# A nanobody against a TlpA family protein from Brachymonas denitrificans

The target is a TlpA disulfide reductase family protein from Brachymonas denitrificans. Its binding site is made mostly of loops, with a few helical residues.

Target sequence: MTSPRKNPAAAPTRRGWLGWAAAAAGLGAAGLAAWRFGAGPSVPQPPADWWSQRLAPPQGDGTVALSTFRGKPLVLNFWATWCPPCIRELPLLDAFYQQHRQNGLQMLGIAVDQPEAVTRFLRQRPLDFPVLLAGDAGMGLALPLGNNRNALPFSVLFNADGEALEHRLGEIDQNTLARWAGMVQLAKS

Starting nanobody: QVQLQESGGGLVQAGGSLRLSCAASGRIGRIYLMGWYRQAPGKERELVATINSDGNTYYADSVRGRFTIARDNAKNTVYLQMNSLNPEDTAVYYCNAYIMDTPENEVLAYWGQGTQVTVSS

Predicted starting complex, target first:
Amino acid sequence: MTSPRKNPAAAPTRRGWLGWAAAAAGLGAAGLAAWRFGAGPSVPQPPADWWSQRLAPPQGDGTVALSTFRGKPLVLNFWATWCPPCIRELPLLDAFYQQHRQNGLQMLGIAVDQPEAVTRFLRQRPLDFPVLLAGDAGMGLALPLGNNRNALPFSVLFNADGEALEHRLGEIDQNTLARWAGMVQLAKS
Amino acid sequence: QVQLQESGGGLVQAGGSLRLSCAASGRIGRIYLMGWYRQAPGKERELVATINSDGNTYYADSVRGRFTIARDNAKNTVYLQMNSLNPEDTAVYYCNAYIMDTPENEVLAYWGQGTQVTVSS
Repeated sequence: MTSPRKNPAAAPTRRGWLGWAAAAAGLGAAGLAAWRFGAGPSVPQPPADWWSQRLAPPQGDGTVALSTFRGKPLVLNFWATWCPPCIRELPLLDAFYQQHRQNGLQMLGIAVDQPEAVTRFLRQRPLDFPVLLAGDAGMGLALPLGNNRNALPFSVLFNADGEALEHRLGEIDQNTLARWAGMVQLAKS
Repeated sequence: QVQLQESGGGLVQAGGSLRLSCAASGRIGRIYLMGWYRQAPGKERELVATINSDGNTYYADSVRGRFTIARDNAKNTVYLQMNSLNPEDTAVYYCNAYIMDTPENEVLAYWGQGTQVTVSS
């Protein structure tokens, strides 16, 4: 399931495009198929080895492979404790996670921050969704997902197959999350 | 519209000191994190030190104890005091800053042009 593309503005009258109908049938069949099935990319897809990356949780030993979060719809959120718009959206993200986790939603926070700062923050303001640490250099994980401005916050919606469906640079809002729930059919029941 | 200007680089003997400065100017929202990266010839850019708006600092292991980062919020300026320099510190040093962009829904990274530091043995 991927998304949209071209259509040049046609002449405003329906009558003026009779030749368009015939040409559009030929070009339109291939073009409409591509458009309707999203043959053109709407958001960057992670490279093949992106899911094999491993990140540490704020507490405990060892690392967690990002591939652990495939198989279900995923909202991925890059954030930092020093980033106020990141902090402002956390309650909204946490509420969204709680609303949809029993319908299969996964959520993962990737902190672009130092472990001690994240651990201290989470002790004071716990989140129900897991957080993993990418360190200050962790914006490199966001770049292949379309964050070419190194912006925070940055959120990505993945379907169960690990395909990126949409991303959001900057603070996310309720309307975007509601749309994302619909795109992966979380709004049932 | 936002510009970061580094200064203070140059040539210094091993064991010596330099102080780098980086001033942010232009249409500036609030600065949440400032820092220094460096890039030696043939190597990738690496983090050296950061300081957030609360004054919390981080240092790469290779510079901890020798380098000190500090900031002056009134001047939107960050400093890197580099002591006990050795030839392996030779690099172009880049300032960066994470600044609230307009509209106030994201924080963006801005980078300076870089300043050369050369440590002779």

Numbering runs sequentially along each chain and follows no antibody scheme. On the target, the site includes Trp82 through Pro85, Gln114, Asp136, Ala137, Met139, Arg149 through Pro153, Gly170 and Glu171. Every replacement is made in the nanobody, and each trial is compared with the working design, the best so far.

All structures, and all verdicts on whether binding rises, falls or holds, are computed rather than measured.

## CDR2 and the CDR3 loop

What happens with p.Asn52Phe, at a CDR2 asparagine that only grazes target Trp82? Predicted affinity decreases. No reliable bound arrangement emerges, so contacts cannot explain the loss.

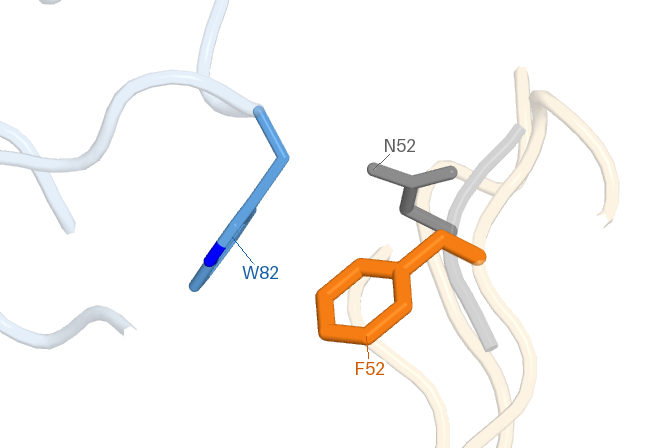
The p.Asn52Phe replacement beside target Trp82, with the old side chain gray, the new one orange and target residues blue. Throughout, dashed lines are the polar contacts of just the one model drawn; some don't hold up in repeat predictions, and the text doesn't count them.

How does p.Tyr58Asn fare together with p.Glu106Phe? Tyr58 in CDR2 rests against target Gln114, and Glu106 in CDR3 forms a salt bridge with target Arg149. The pair decreases predicted affinity. The pose is again uncertain, and neither replacement can be singled out.

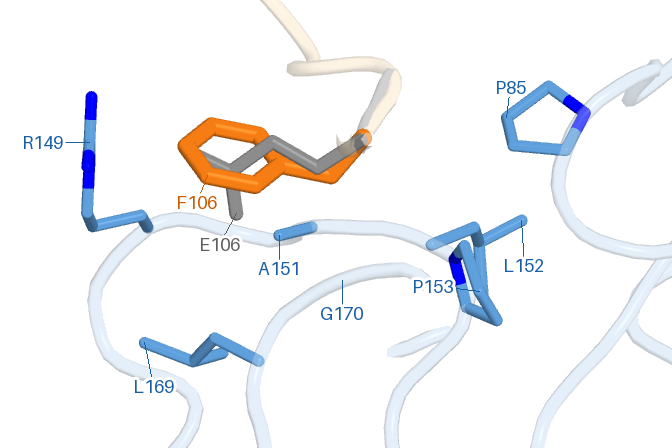
The p.Glu106Phe replacement, shown with target Arg149, Ala151 and Gly170.

## Around target Trp82, Gln114 and Asp136

Leu33 in CDR1 lies against target Trp82, so what does p.Leu33Lys do? Predicted affinity increases greatly, and Lys33 enters the working design. It keeps the tryptophan contact and adds a salt bridge to target Asp136. Lysine probably suits this spot because its hydrocarbon stem can cover the ring while its charged tip reaches the carboxylate.

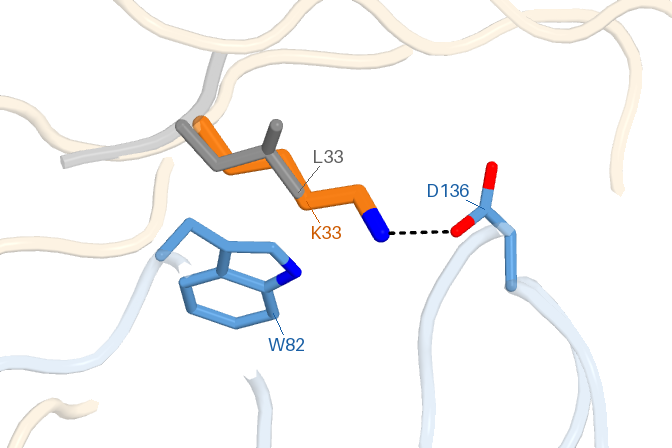
The p.Leu33Lys replacement with target Trp82 and Asp136.

What follows from p.Thr50Lys, where the CDR2 threonine makes only faint contact with target Asp136? There is a large decrease in predicted affinity, although Lys50 forms salt bridges with target Asp113 and Asp136. The contacts do not explain this, but a long, charged side chain may crowd the aspartate that Lys33 already engages.

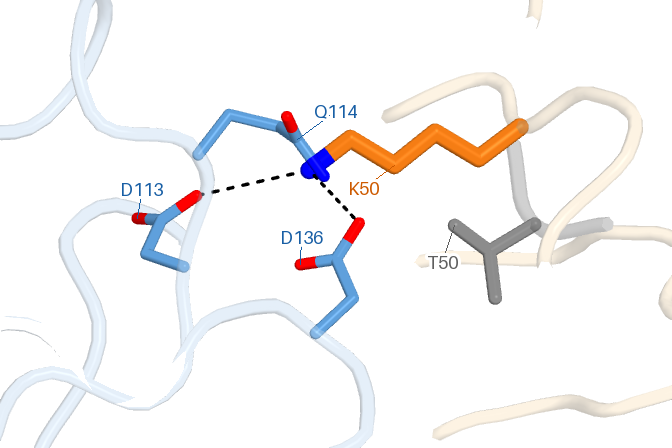
The p.Thr50Lys replacement with target Asp113, Gln114 and Asp136.

And p.Thr50Leu, at the same threonine near target Asp136? Predicted affinity decreases. Leu50 presses against the aspartate, plausibly covering a charged group without offering it a hydrogen bond. Thr50 stays.

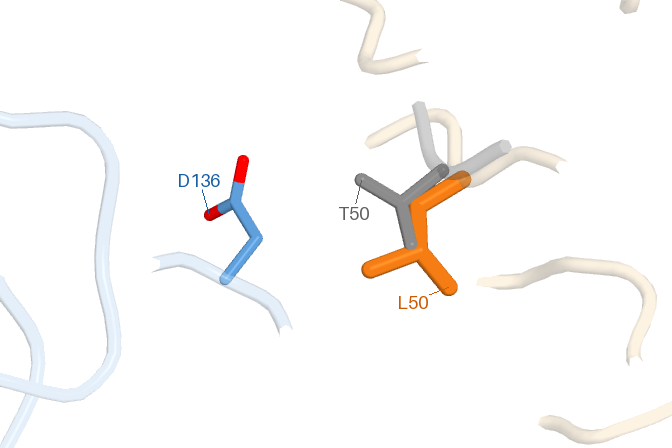
The p.Thr50Leu replacement beside target Asp136.

What does p.Tyr58Asn do alone, now that Tyr58 touches both Gln114 and Asp136 on the target? It increases predicted affinity and is carried forward. Asn58 hydrogen-bonds to both residues and still lies against Gln114, so a compact amide seems to match this polar patch better than a ring. The earlier trial with Asn58 differed in having Phe106 and lacking Lys33.

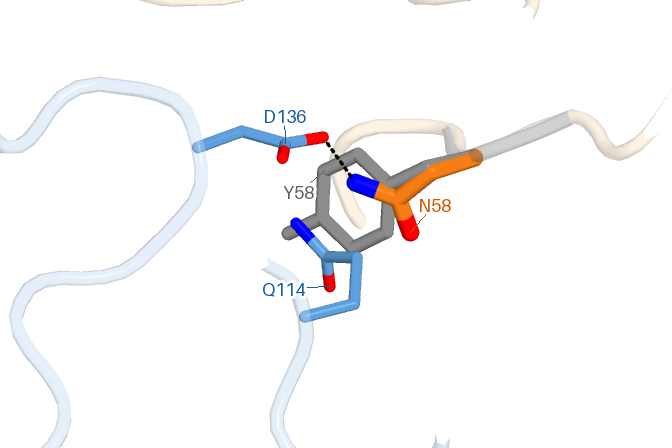
The p.Tyr58Asn replacement with target Gln114 and Asp136, the old binder overlaid on the new pose.

## CDR3 along the target loops

How does p.Glu106Phe fare alone, given the glutamate's salt bridge to target Arg149? The result is a decrease in predicted affinity. Phe106 settles against target Arg149 and Gly170, and nanobody Lys33 gains packing with target Asp136. These contacts apparently do not repay the lost charge pair in this setting.

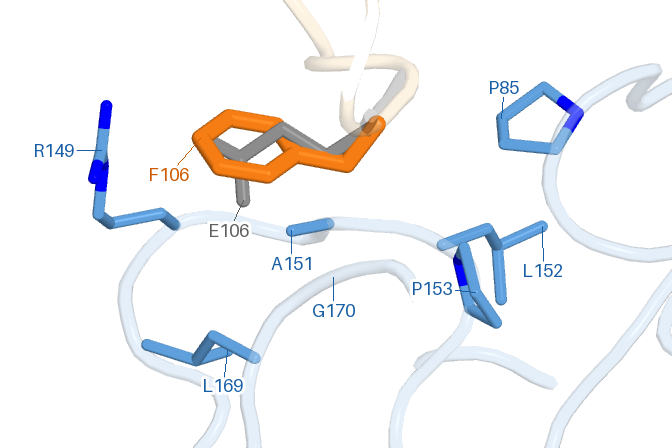
The p.Glu106Phe replacement near target Arg149, Leu152 and Gly170.

What if p.Glu106Phe comes with p.Ala109Leu? Glu106 pairs with target Arg149, while Ala109 touches target Asn150 and shares a backbone hydrogen bond with it. Predicted affinity increases, and both replacements join the working design.

Leu109 keeps the Asn150 contacts and also reaches target Met139, while Phe106 lies against target Ala151 and Gly170. Nanobody Tyr32 and Lys33 gain packing with target Trp82 and Asp136, respectively. Comparison with the preceding trial points to Leu109 as the source of the gain, probably through its nonpolar contact with the methionine. Leu109 is not tested without Phe106, so the ring's contribution remains open.

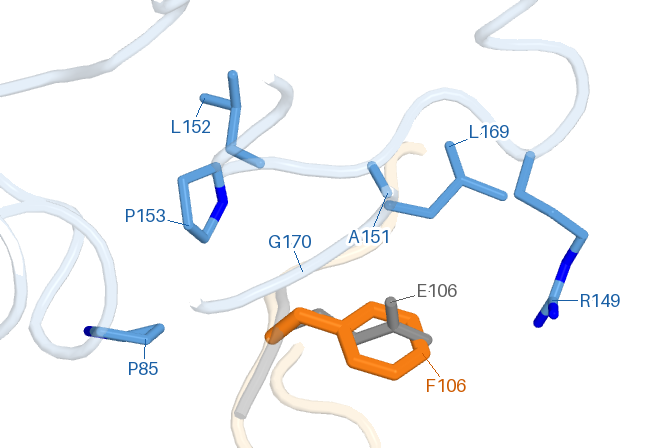
The p.Glu106Phe replacement with target Arg149, Ala151 and Gly170.

Val107 touches target Cys83 and Pro85 and makes a backbone hydrogen bond with target Leu152, so what is the effect of p.Val107Ala? Predicted affinity decreases. The backbone bond survives, but Ala107 reaches neither Cys83 nor Pro85. Nanobody Met100 also loses target Pro85, and Lys33 and Tyr37 give up contacts with target Asp136. Alanine likely leaves a gap that loosens the surrounding fit.

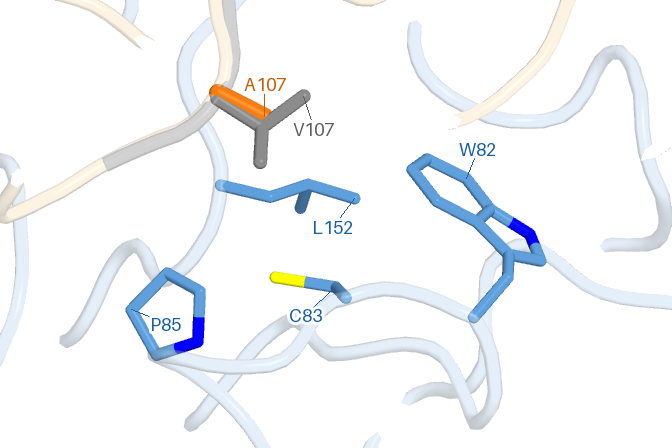
The p.Val107Ala replacement with target Cys83, Pro85 and Leu152.

What comes of p.Met100Trp, at a CDR3 methionine resting on target Pro85? This decreases predicted affinity. Trp100 finds no lasting contact with the target, perhaps because a broad, rigid ring cannot follow the path of the flexible methionine.

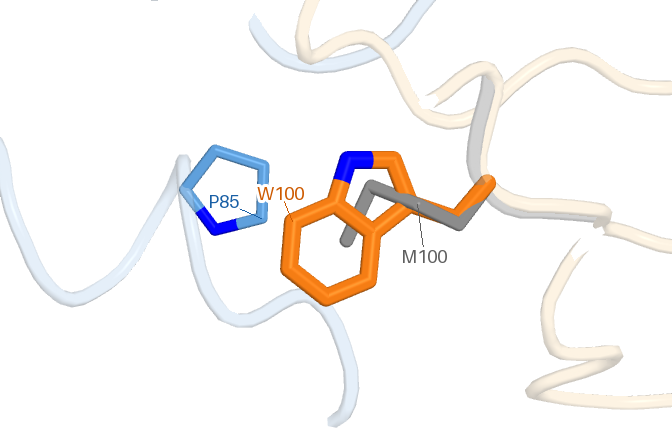
The p.Met100Trp replacement near target Pro85.

## CDR1 and its partners across the interface

How does the design respond to p.Tyr32Leu, where the CDR1 tyrosine contacts target Trp82 and Pro84? Predicted affinity increases, and Leu32 is kept. It touches the same residues, while nanobody Phe106 loses contact with target Ala151. The contacts offer no clear explanation, though leucine may fit more comfortably against these nonpolar rings.

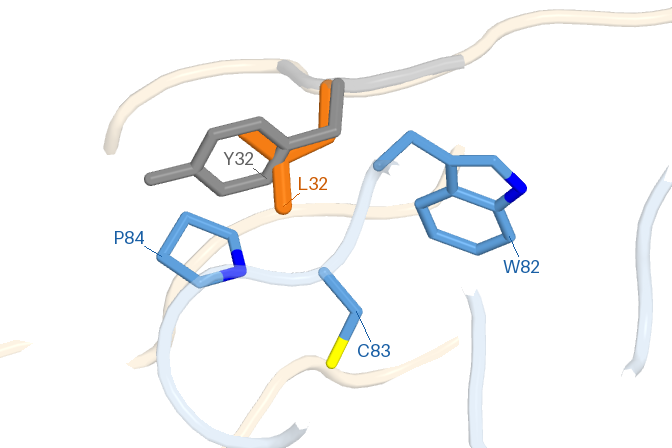
The p.Tyr32Leu replacement with target Trp82, Cys83 and Pro84.

What about p.Lys33Ile with p.Leu109Gln? Lys33 touches target Trp82 and forms the salt bridge with Asp136, and Leu109 contacts target Met139 and Asn150. Together they bring a steep decrease in predicted affinity.

Ile33 retains only Trp82, and Gln109 only Asn150. Framework residues Tyr37 and Leu47 also lose contacts around target Asp136 and Ala137. The result is consistent with the salt bridge and the methionine contact both mattering, but their shares cannot be separated.

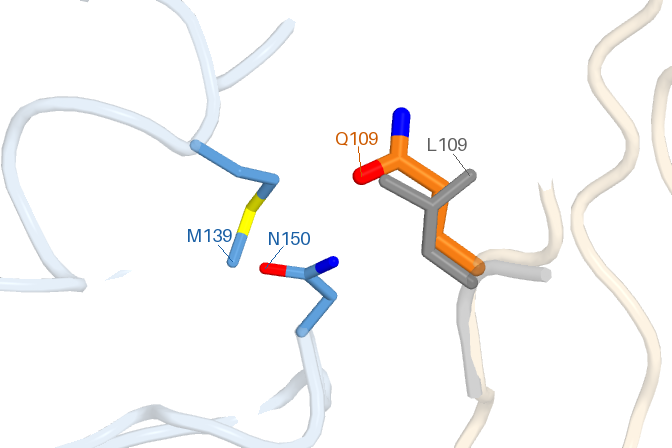
The p.Leu109Gln replacement with target Met139 and Asn150.

Asp101 in CDR3 forms a salt bridge with target Arg149, so where does p.Asp101Tyr lead? Predicted affinity is essentially unchanged, and the working design keeps Asp101. Tyr101 makes no stable target contact, and nanobody Lys33 and Leu47 lose some packing. This salt bridge seems to contribute little, possibly because water competes for its charges.

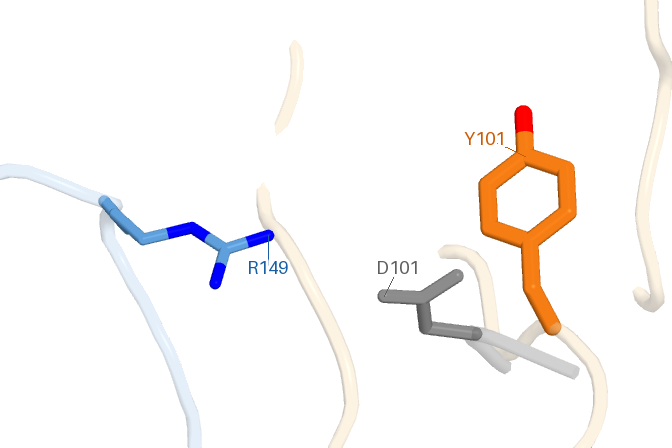
The p.Asp101Tyr replacement near target Arg149.

What results from p.Leu32Asn with p.Thr50Ser? Leu32 lies against target Trp82 and Pro84, and Thr50 now both touches and hydrogen-bonds to target Asp136. Predicted affinity decreases. Asn32 trades its packing for a hydrogen bond to the Trp82 backbone, while Ser50 keeps the Asp136 bond but loses the packing. Reduced nonpolar contact at either position could be responsible.

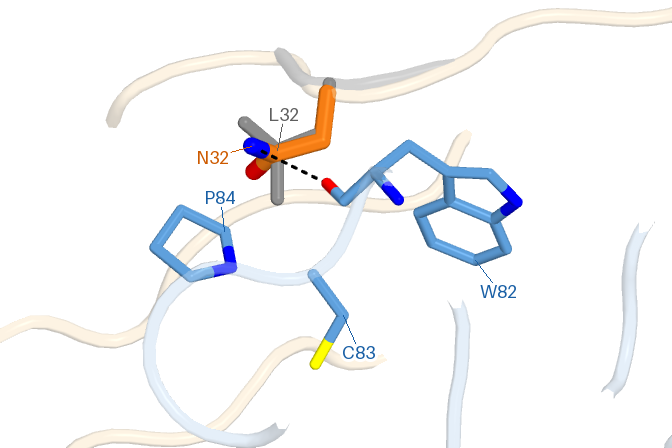
The p.Leu32Asn replacement with target Trp82, Cys83 and Pro84.

What does p.Val107Thr change, with the valine now touching target Pro85 and bonded to the Leu152 backbone? Predicted affinity holds about steady, and Val107 remains. Thr107 keeps the backbone bond and leans on Leu152 instead of Pro85, while a few contacts elsewhere lapse. Given the alanine result, a branched side chain of this size may matter more than a purely nonpolar one.

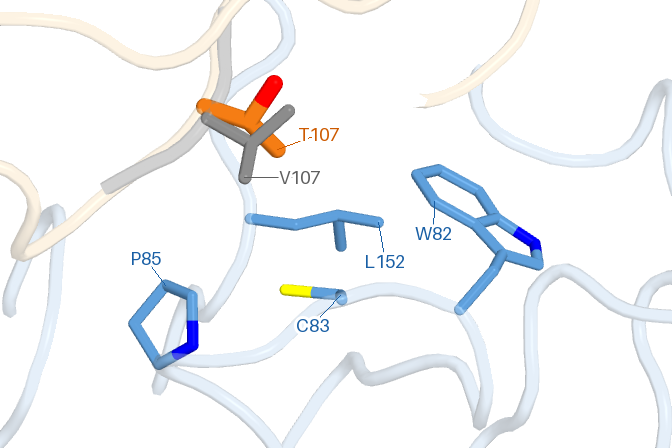
The p.Val107Thr replacement with target Pro85 and Leu152.

How does p.Leu32Asn fare with p.Thr50His, again replacing the leucine on target Trp82 and Pro84 and the threonine bonded to target Asp136? Predicted affinity decreases sharply. Asn32 only skims its neighbours. His50 hydrogen-bonds to Asp136, but nanobody Lys33 and Tyr37 lose contacts there. Since Asn32 costs less when paired with Ser50, the bulkier histidine probably adds to the loss, in line with lysine and leucine at this position.

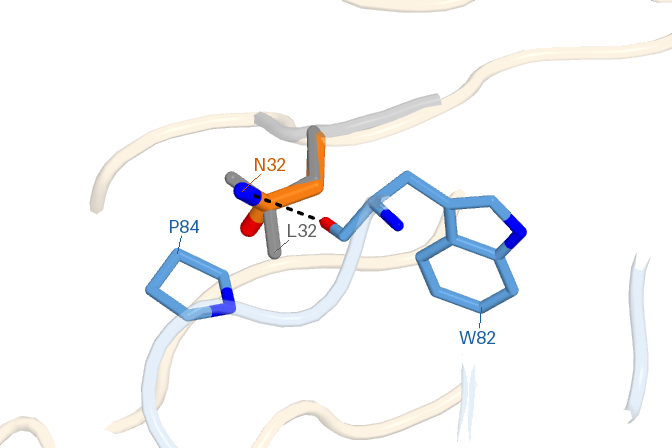
The p.Leu32Asn replacement with target Trp82 and Pro84, the old binder superimposed on the new pose.

## CDR3 near target Met139 and Glu171

What is the effect of p.Tyr98His with p.Asn105Val? Tyr98 contacts target Trp82 and Met139, whereas Asn105 only brushes target Pro85, Arg88, Pro153, Gly170 and Glu171. A large decrease in predicted affinity follows. His98 keeps Trp82 but loses Met139, and Val105 makes a backbone hydrogen bond with Glu171. Lost methionine packing is a plausible cause, though neither replacement is tested alone.

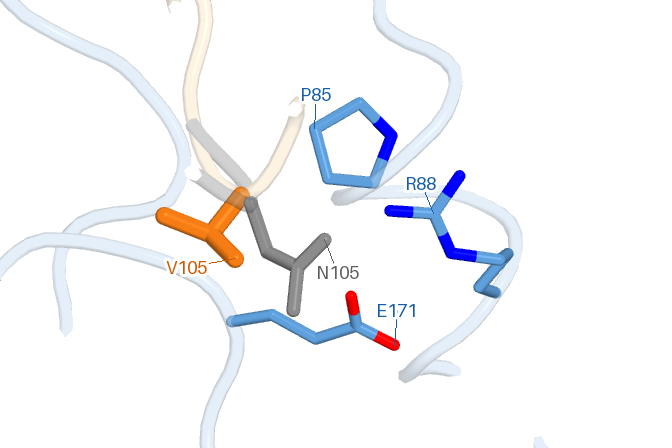
The p.Asn105Val replacement with target Pro85, Arg88 and Glu171.

## What this target wants from a binder

The best design carries p.Tyr32Leu, p.Leu33Lys, p.Tyr58Asn, p.Glu106Phe and p.Ala109Leu. Its predicted affinity is far above that of the starting nanobody, and its interface is modelled with confidence.

Final sequence: QVQLQESGGGLVQAGGSLRLSCAASGRIGRILKMGWYRQAPGKERELVATINSDGNTNYADSVRGRFTIARDNAKNTVYLQMNSLNPEDTAVYYCNAYIMDTPENFVLLYWGQGTQVTVSS

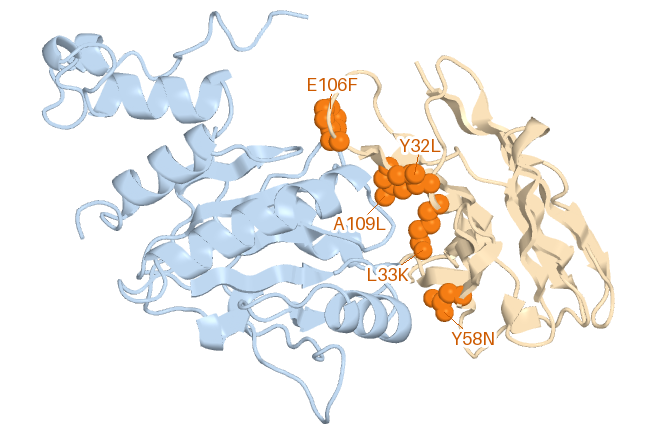
The whole final complex, with the target pale blue, the binder pale orange and side chains that differ from the start as orange spheres.

Around target Asp136, the predictions favor lysine at nanobody position 33, spanning Trp82 and the aspartate, with compact hydrogen-bonding side chains nearby: Thr50 and Asn58. Framework Tyr37 and Leu47 complete this patch.

Elsewhere they favor well-fitted packing: nanobody Leu32 on target Trp82 and Pro84, flexible Met100 on Pro85, a small branched residue at 107, and Tyr98 and Leu109 reaching Met139. Positions 107 and 109 also make backbone hydrogen bonds with target Leu152 and Asn150. Phe106 is supported only alongside Leu109, and the Asp101 salt bridge appears dispensable.

The predictions argue against larger side chains at 50, phenylalanine at 52, tryptophan at 100 and alanine at 107. Less certainly, because those replacements come in pairs, they discourage losing the charge at 33 or placing asparagine at 32, histidine at 98 or glutamine at 109.